A leucine in a loop, directly after a cysteine, is the most distinctive residue of this site on the yippee-like protein of Ecytonucleospora hepatopenaei. The binder is an antibody Fv, whose heavy and light chains both reach that loop. All structures and binding outcomes here are computed, and experiments might disagree with them.

Target: MDSFVIQCNSCNNIVGDSNALVNEFEDFFILKTINDTIKIKIDKDNIKTKKAIEIDDAVTNNLSCECLLNVGVYLKTAPSELNGCSGCFIIIKKFTHTYSLNKMHENKKIKTISDLQKDVENIKNVLSKIL

Starting Fv: VH: DVQLQESGPSLVKPSQTLSLTCSVTGDSSSNGLGSWIRKFPGNRLEYMGYVLKDGSTDYNPSLKSRISITRDTSKNQYYLDLNSVTTEDTATYYCANLLNIYWGQGTLVTVSA VL: DIVLTQSPATLSVTPGNSVSLSCRASQSVGEYLHWYQQKSHESPRLLIKFASESLSGIPSRFSGSGSGTDFTLSINSVETEDFGMYFCQQNTFNLPTFGGGTKLEIK

In silico complex, binder last:
Amino acid sequence: MDSFVIQCNSCNNIVGDSNALVNEFEDFFILKTINDTIKIKIDKDNIKTKKAIEIDDAVTNNLSCECLLNVGVYLKTAPSELNGCSGCFIIIKKFTHTYSLNKMHENKKIKTISDLQKDVENIKNVLSKIL
Amino acid sequence: DVQLQESGPSLVKPSQTLSLTCSVTGDSSSNGLGSWIRKFPGNRLEYMGYVLKDGSTDYNPSLKSRISITRDTSKNQYYLDLNSVTTEDTATYYCANLLNIYWGQGTLVTVSA
Amino acid sequence: DIVLTQSPATLSVTPGNSVSLSCRASQSVGEYLHWYQQKSHESPRLLIKFASESLSGIPSRFSGSGSGTDFTLSINSVETEDFGMYFCQQNTFNLPTFGGGTKLEIK
Repeated sequence: MDSFVIQCNSCNNIVGDSNALVNEFEDFFILKTINDTIKIKIDKDNIKTKKAIEIDDAVTNNLSCECLLNVGVYLKTAPSELNGCSGCFIIIKKFTHTYSLNKMHENKKIKTISDLQKDVENIKNVLSKIL
Repeated sequence: DVQLQESGPSLVKPSQTLSLTCSVTGDSSSNGLGSWIRKFPGNRLEYMGYVLKDGSTDYNPSLKSRISITRDTSKNQYYLDLNSVTTEDTATYYCANLLNIYWGQGTLVTVSA
Repeated sequence: DIVLTQSPATLSVTPGNSVSLSCRASQSVGEYLHWYQQKSHESPRLLIKFASESLSGIPSRFSGSGSGTDFTLSINSVETEDFGMYFCQQNTFNLPTFGGGTKLEIK
């Protein structure tokens, strides 16, 4: 099983990782847990707010990164299609990206200096969030 | 610290393409989602679009047929191309980062015959 | 698209008095409403995020309130450095949109 982190596609803050992965779909991940820096924005009144993704027959709350980007929804009440996923987090792939921690050596492609500098910066960023 | 600086022409003729560069300096780990926003005479702001770290984009529908936002991560730059400009495109153009937490100083672009 | 309507367009105030600036959304944006200040010849500065959360370094005289469609930026005891433009912005999903702005000027 591949180990990877899921990062905000704006600021690189960690949203979650593969250890929390419940399921993966074409456009989103379902995670059991997310990083503490991602906030659940609960509807304050009886007024329903537009959501980062709309899911029929579900009660959801938006998930916001510290940099203001909406990255998914908390699935308070899951629909029958997602049975057992109430209390899980739907993470939208468009607004995130993955960084593989164990596949850097499998690639036969030659990396440029710029590619390697980006890899080092991502590793530094990941480490700074954990430590 | 992240610093942003717009660069490009201050005068563009109608029907030409307006091309601007945003250069990001400082802590490169903070270089994230790159945005272009413009402020018209009369103080109205318009969000033009953004480029995400993976190069994917979203554009204001009113500009979609003539806007392109791209980035070059090796140079820590991102770019605005706005085709077929008219005098109504005269504005101060800002680049911004992290969904508008950090802003450049802005550059006035005048579209005049 | 979500339209943000700011009122009044211009607000004249004597320093020391308090003011409230309004932003109304055409549909609910929840708490996804942010306030920016732009002084003459400067770049916009984020003052309030998520309707009511102040950023570090922003004077405590600035506060935000509201949710859904009606939002208020309050400035207690306006100082001379506060004059300029104030914009609201939403980002519930899709691209952000801005309100038309309120000009705060000396009376």

Numbering is sequential along each chain. Binder residues are marked heavy or light; all others, such as that leucine, Leu68, are the target's. Each mutant is compared with the parent, the best design so far.

## Heavy 99, light 31

Serine goes in place of heavy Leu99, which rests against Leu68 and Leu69 from CDR-H3, and asparagine in place of light Glu31, which grazes Lys41. The modelled interaction gets stronger, and this mutant becomes the parent. In a shifted pose, the serine hydrogen-bonds to Ser10 and the Cys67 backbone, while the asparagine meets Lys41. Added polar pairing may help, though neither mutation is tested alone.

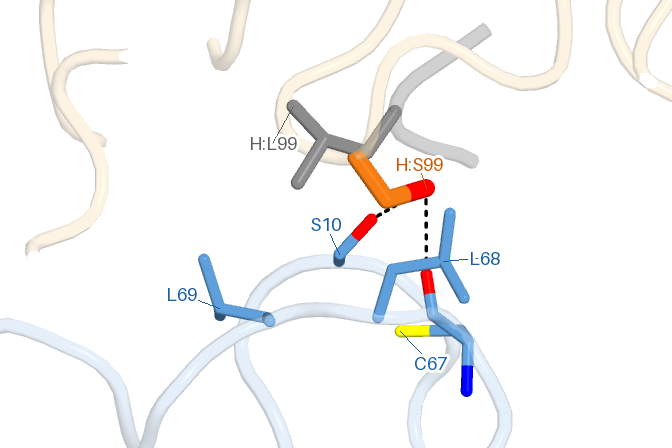
Serine in place of heavy Leu99 near Ser10, Cys67, Leu68 and Leu69, with the old side chain gray, the new orange and target residues blue. The close-ups each come from a single predicted structure, whose polar contacts are dashed; the discussion ignores those that don't recur across predictions.

## Light 29 and 94

Alanine is put in place of light Val29, which brushes Asp43, and phenylalanine in place of light Asn94, a CDR-L3 residue touching Leu69, Asn70 and Phe95. The result is a weaker modelled interaction. The alanine has no stable partner. The ring reaches Ile92 but cannot reproduce asparagine's hydrogen bond to the Asn70 backbone, a plausible cost.

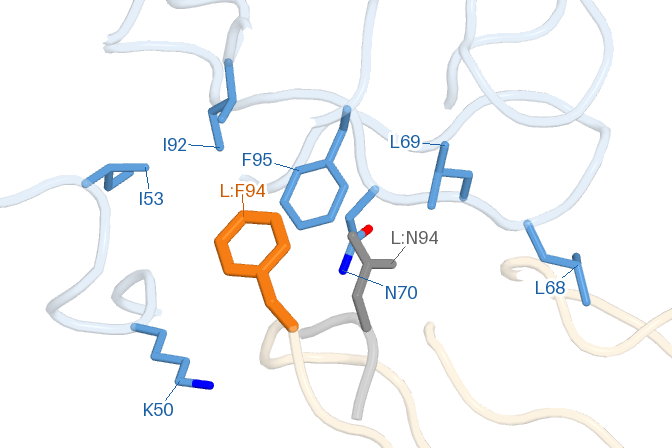
Phenylalanine in place of light Asn94, with Leu69, Asn70, Ile92 and Phe95.

## Light 91 and 92

This mutant has leucine in place of light Asn91, which hydrogen-bonds to the Leu68 backbone, and serine in place of light Thr92, whose backbone bonds to Asn62. Predicted binding weakens sharply, and no reliable pose emerges. Leucine's side chain cannot hydrogen-bond, so CDR-L3 may have lost an anchor.

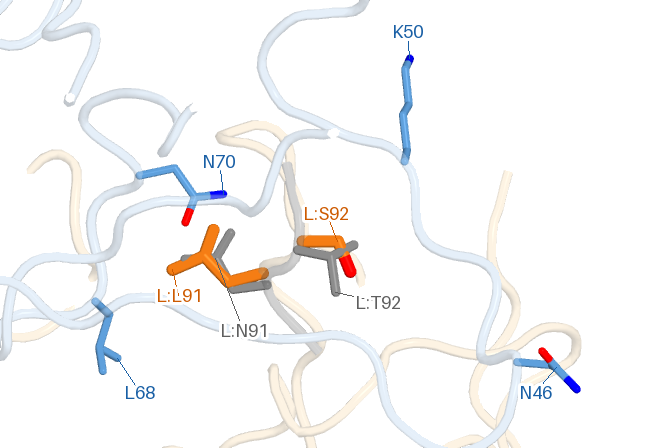
Leucine and serine in place of light Asn91 and Thr92, with Lys50, Leu68 and Asn70.

## Heavy 97, light 49

Tyrosine comes in place of heavy Asn97, which skims Ser10, and asparagine in place of light Lys49, a framework residue that lies against Leu68 and binds Glu66 by a salt bridge and a bond to its backbone. The modelled interaction weakens. The tyrosine finds no lasting contact, and the asparagine only grazes Glu66 and Leu68, probably lacking lysine's reach.

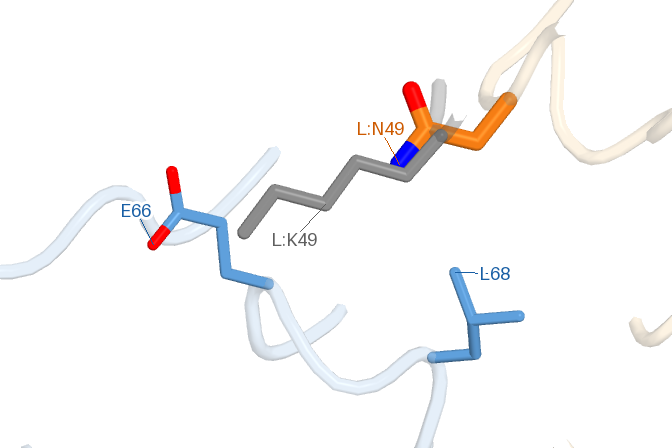
Asparagine in place of light Lys49, with Glu66 and Leu68.

## Light 34 and 53

Methionine goes in place of light His34, which touches Leu68, and tyrosine in place of light Glu53, which forms salt bridges with Lys39 and Lys41 but lies near Glu66. The modelled interaction is far weaker, without a dependable pose. Lost charge pairing or a disturbed fit around Leu68 could be responsible.

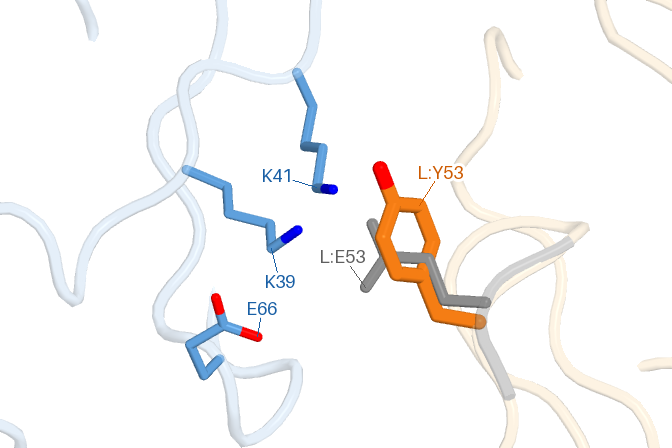
Tyrosine in place of light Glu53, overlaid on the parent's pose, with Lys39, Lys41 and Glu66.

## Heavy 97, light 34

Here glutamine stands in place of heavy Asn97, at the edge of Ser10, and tyrosine in place of light His34, against Leu68. Predicted binding falls steeply. The glutamine has no regular partner, the tyrosine scarcely reaches Leu68, and heavy Ser99 loses its bond to Ser10. Both replacements of light His34 accompany large losses, suggesting that its compact ring suits this spot.

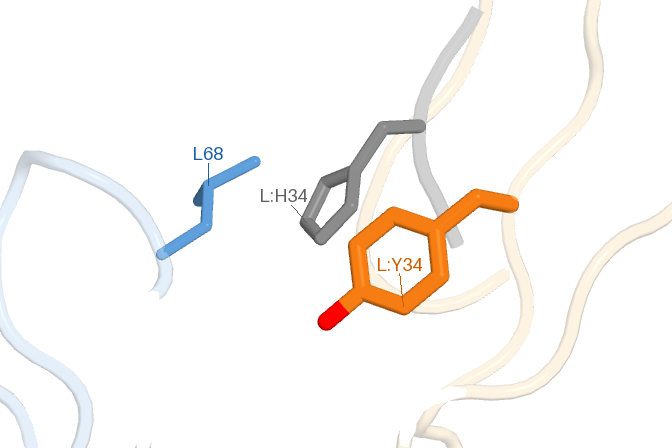
Tyrosine in place of light His34, with Leu68.

## Heavy 53, light 93

The mutations are threonine in place of heavy Lys53, now without a stable contact, and aspartate in place of light Phe93, which rests on Thr49. The modelled interaction strengthens, and both are carried forward. The threonine stays unengaged, while the aspartate lightly touches Lys50, Lys51 and Asn70. An acid plausibly suits this lysine-rich loop, although no salt bridge appears.

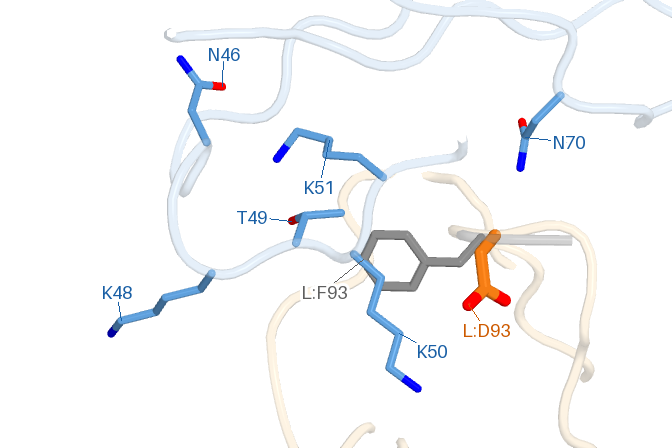
Aspartate in place of light Phe93, with Thr49, Lys50, Lys51 and Asn70.

## Heavy 27, light 28

Tyrosine is tried in place of heavy Asp27, which has no consistent partner, and alanine in place of light Ser28, which brushes Thr49. Modelled binding is essentially unchanged, so the parent stays. The tyrosine meets Glu121 and the alanine Ile47, contacts perhaps too peripheral to matter.

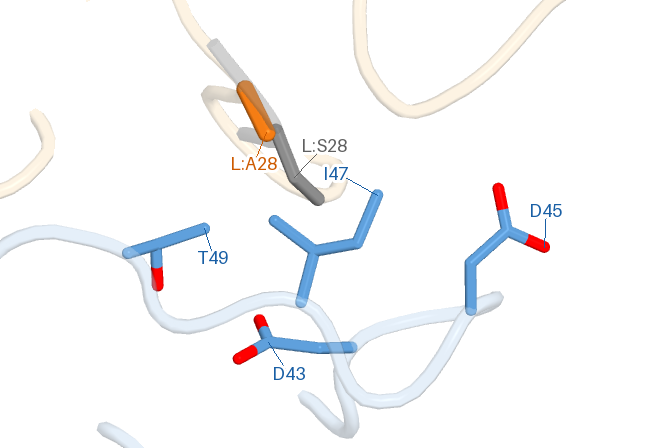
Alanine in place of light Ser28, with Ile47 and Thr49.

## Heavy 30 and 99

Aspartate goes in place of the unengaged heavy Ser30, and histidine in place of heavy Ser99, which bonds to Ser10 and the Cys67 backbone. The modelled interaction holds level, and the parent is kept. The aspartate remains unengaged, while histidine lies against Leu68 and Leu69. Packing apparently can substitute for the serine's hydrogen bonds.

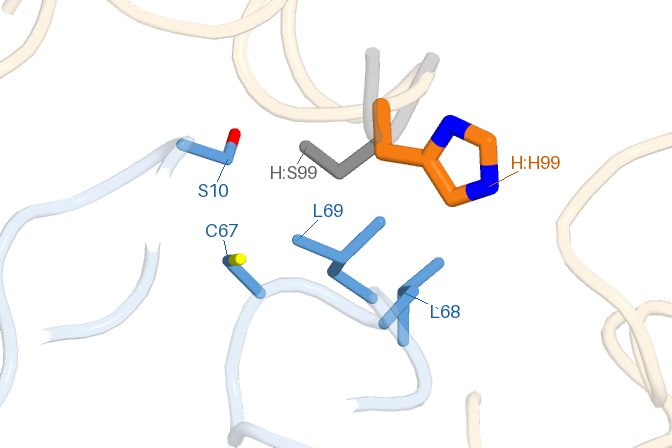
Histidine in place of heavy Ser99, with Ser10, Cys67, Leu68 and Leu69.

## Heavy 50 and 52

In CDR-H2, tryptophan comes in place of heavy Tyr50, which touches Phe95, and methionine in place of heavy Leu52, which touches Lys94 and Phe95. Predicted binding barely moves, and neither is retained. Tryptophan covers both target residues and methionine keeps Phe95, so the hydrophobic cover seems equivalent.

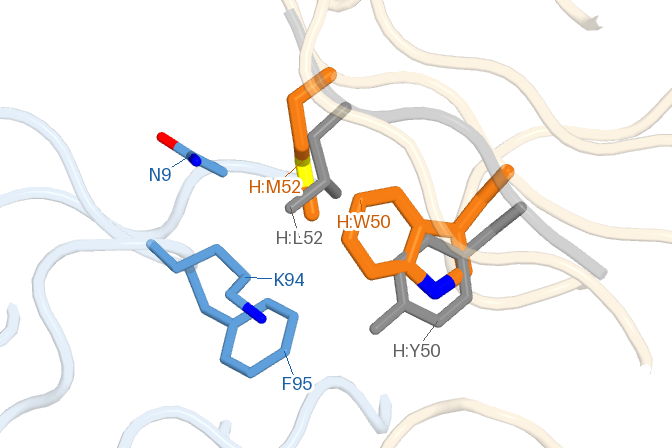
Tryptophan and methionine in place of heavy Tyr50 and Leu52, with Lys94 and Phe95.

## Heavy 52, light 94

This mutant carries valine in place of heavy Leu52, beside Lys94 and Phe95, and arginine in place of light Asn94, which bonds to the Asn70 backbone and touches Phe95. A much weaker modelled interaction follows. Valine loses Phe95, while arginine loses the bond and brings positive charge near the target's Lys94. Each could contribute.

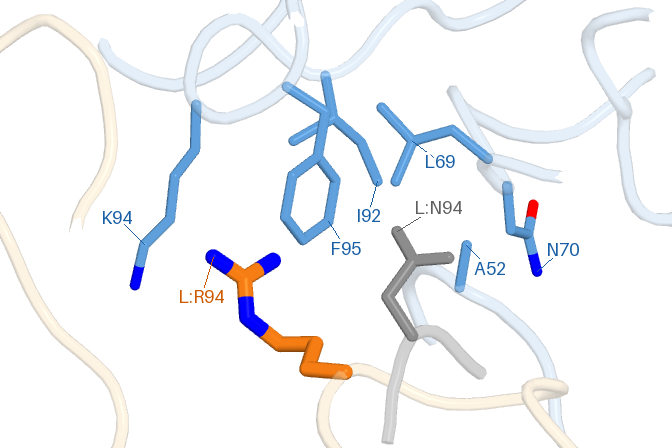
Arginine in place of light Asn94, with Asn70, Lys94 and Phe95.

## Light 93 and 94

Glutamate goes in place of light Asp93, which skirts Lys50, Lys51 and Asn70, and tryptophan in place of light Asn94, against Asn70 and Phe95. The modelled interaction gets far weaker, and the pose is uncertain. Every larger residue tried at light 94 accompanies a loss, suggesting that asparagine's size and bonding matter, though never in isolation.

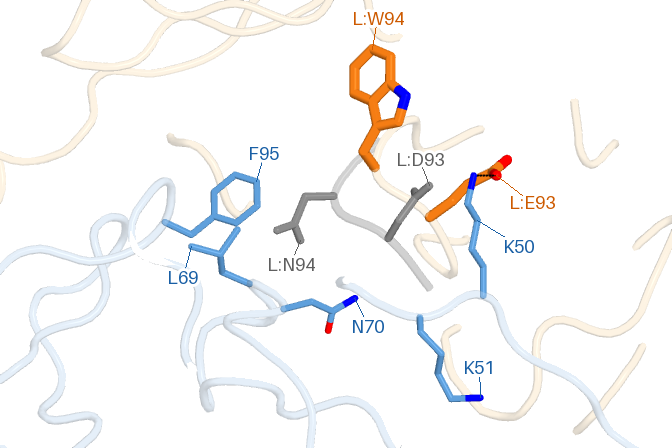
Glutamate and tryptophan in place of light Asp93 and Asn94, with Lys50, Lys51, Asn70 and Phe95.

## Heavy 50, light 50

Glutamine is put in place of heavy Tyr50, next to Phe95, and aspartate in place of light Phe50, which spans Lys41, Ser64 and Leu68 from CDR-L2. Predicted binding is greatly weakened. The glutamine loses Phe95, and the aspartate keeps only Lys41, through a salt bridge. That charge pair seemingly cannot repay the lost aromatic packing.

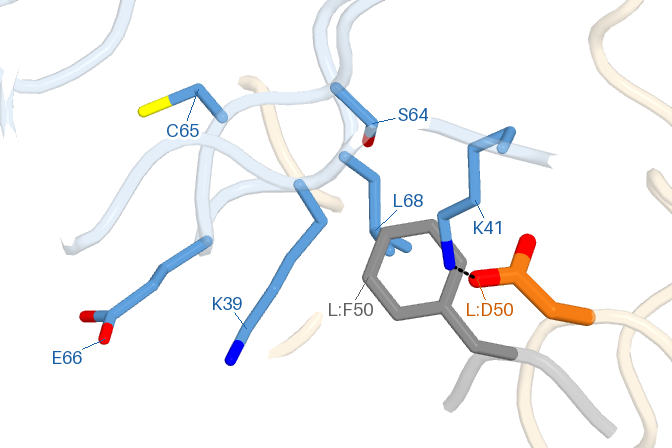
Aspartate in place of light Phe50, with Lys41, Ser64 and Leu68.

## Heavy 28, light 92

Arginine comes in place of heavy Ser28, which lacks a regular contact, and tyrosine in place of light Thr92, which touches Lys50 and bonds through its backbone to Asn62 and Asn70. The modelled interaction gets weaker. Arginine bonds to the Cys11 backbone but approaches Lys129; tyrosine keeps the backbone bonds and trades Lys50 for Ile47. Repulsion or that trade may explain the loss.

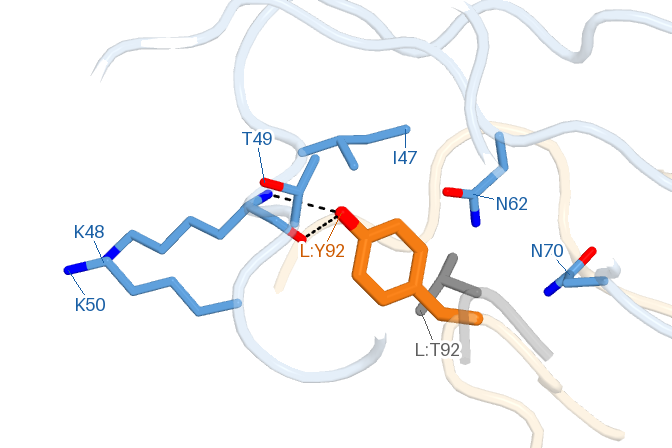
Tyrosine in place of light Thr92, with Ile47, Lys50, Asn62 and Asn70.

## Heavy 31, light 32

Histidine goes in place of heavy Asn31, which hydrogen-bonds to His97, and threonine in place of light Tyr32, which lies on Lys41 and Asn62. With a stronger modelled interaction, this mutant becomes the parent. The histidine keeps His97 and adds a backbone-to-backbone bond with Asn9. The threonine makes only glancing contacts, but light Asn31 now bonds to Asp43 and light Thr92 to the Lys50 backbone. The smaller side chain may let its neighbours settle closer.

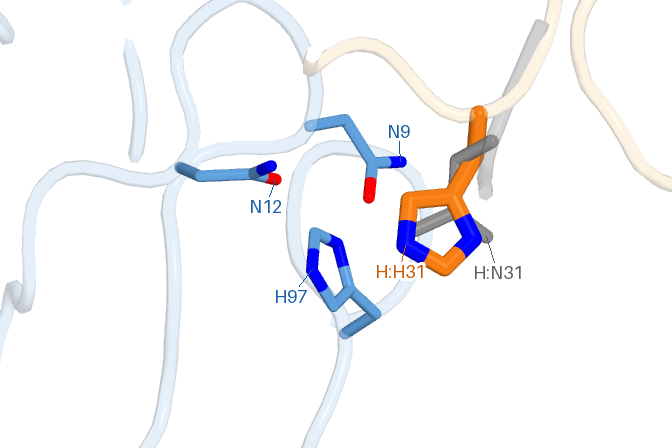
Histidine in place of heavy Asn31, with Asn9, Asn12 and His97.

## Heavy 33, light 49

Glutamine is tried in place of heavy Leu33, currently unengaged, and valine in place of light Lys49, which touches Leu68 and bonds to the Glu66 backbone. Modelled binding declines. The glutamine's backbone bonds to Ser10, but heavy His31 loses its bond to Asn9. Valine keeps Leu68 and, like asparagine earlier, forfeits the Glu66 bond, a likely shared cost.

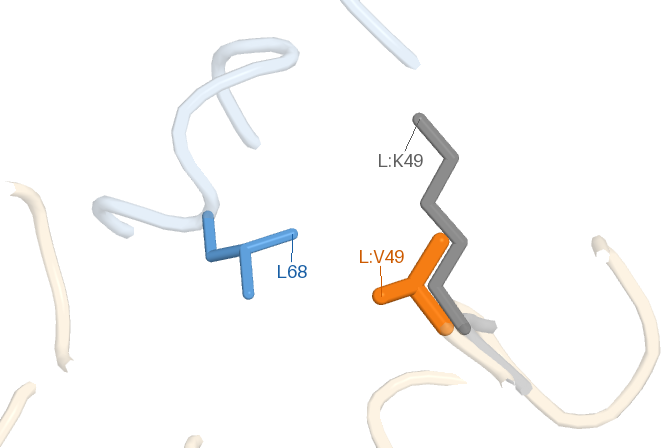
Valine in place of light Lys49, with the parent overlaid on the new pose beside Leu68.

## Light 32 and 93

Asparagine goes in place of light Thr32, which grazes Asp43, Asn62 and Asn70, and phenylalanine in place of light Asp93, now against Lys50 and Lys51. The modelled interaction becomes much weaker. The asparagine bonds to Ser64 and the ring packs widely, including on Val71, Val73 and Phe95, but heavy His31 loses its Asn9 bond and its packing on His97. The local gains may come at the heavy chain's expense.

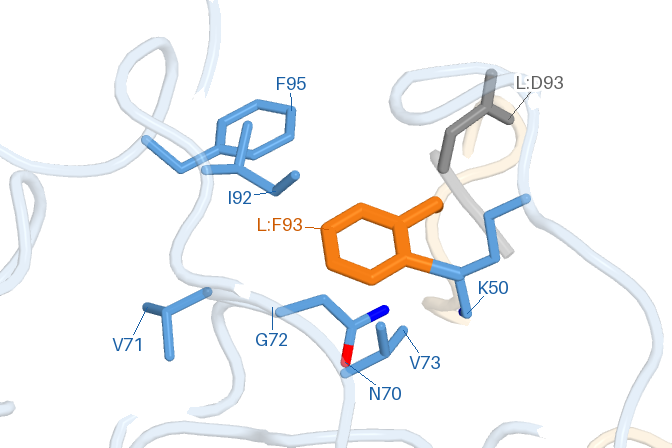
Phenylalanine in place of light Asp93, with Lys50, Val71, Val73 and Phe95.

## What the predictions favor

The best design carries heavy His31, Thr53 and Ser99 with light Asn31, Thr32 and Asp93. Its interface is confidently modelled, and its predicted binding is far stronger than at the start.

Final Fv: VH: DVQLQESGPSLVKPSQTLSLTCSVTGDSSSHGLGSWIRKFPGNRLEYMGYVLTDGSTDYNPSLKSRISITRDTSKNQYYLDLNSVTTEDTATYYCANLSNIYWGQGTLVTVSA VL: DIVLTQSPATLSVTPGNSVSLSCRASQSVGNTLHWYQQKSHESPRLLIKFASESLSGIPSRFSGSGSGTDFTLSINSVETEDFGMYFCQQNTDNLPTFGGGTKLEIK

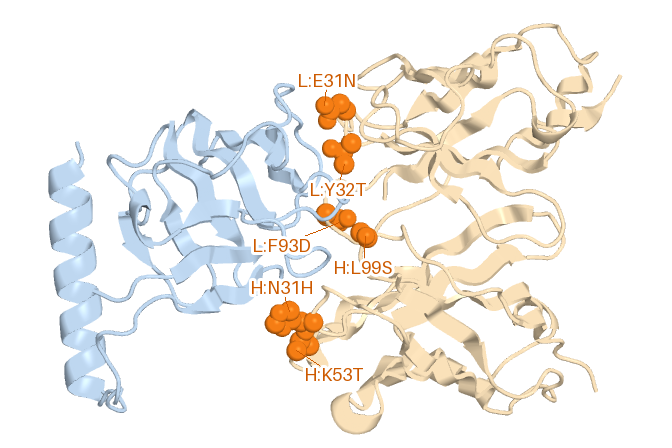
The final complex, with the target pale blue, the binder pale orange and side chains that differ from the start as orange spheres.

Because mutations come in pairs, individual preferences remain inferences. The predictions favor enclosing Leu68 with a compact histidine at light 34, an aromatic ring at light 50 and a long lysine at light 49 that also reaches Glu66. They favor asparagines at light 91 and 94, bonding to the backbone of Leu68 and Asn70, and threonine at light 92. Acids suit light 53, opposite Lys41, and light 93, where aspartate meets Lys50 and Lys51. On the heavy chain, Phe95 is best covered by an aromatic at 50 and leucine or methionine at 52, while serine or histidine serves at 99. Histidine at heavy 31, facing His97, is favored together with threonine at light 32.

The predictions disfavor bulk at light 92 to 94, positive charge near target lysines, shortening light Lys49, and exchanging the rings around Leu68 and Phe95 for small polar groups.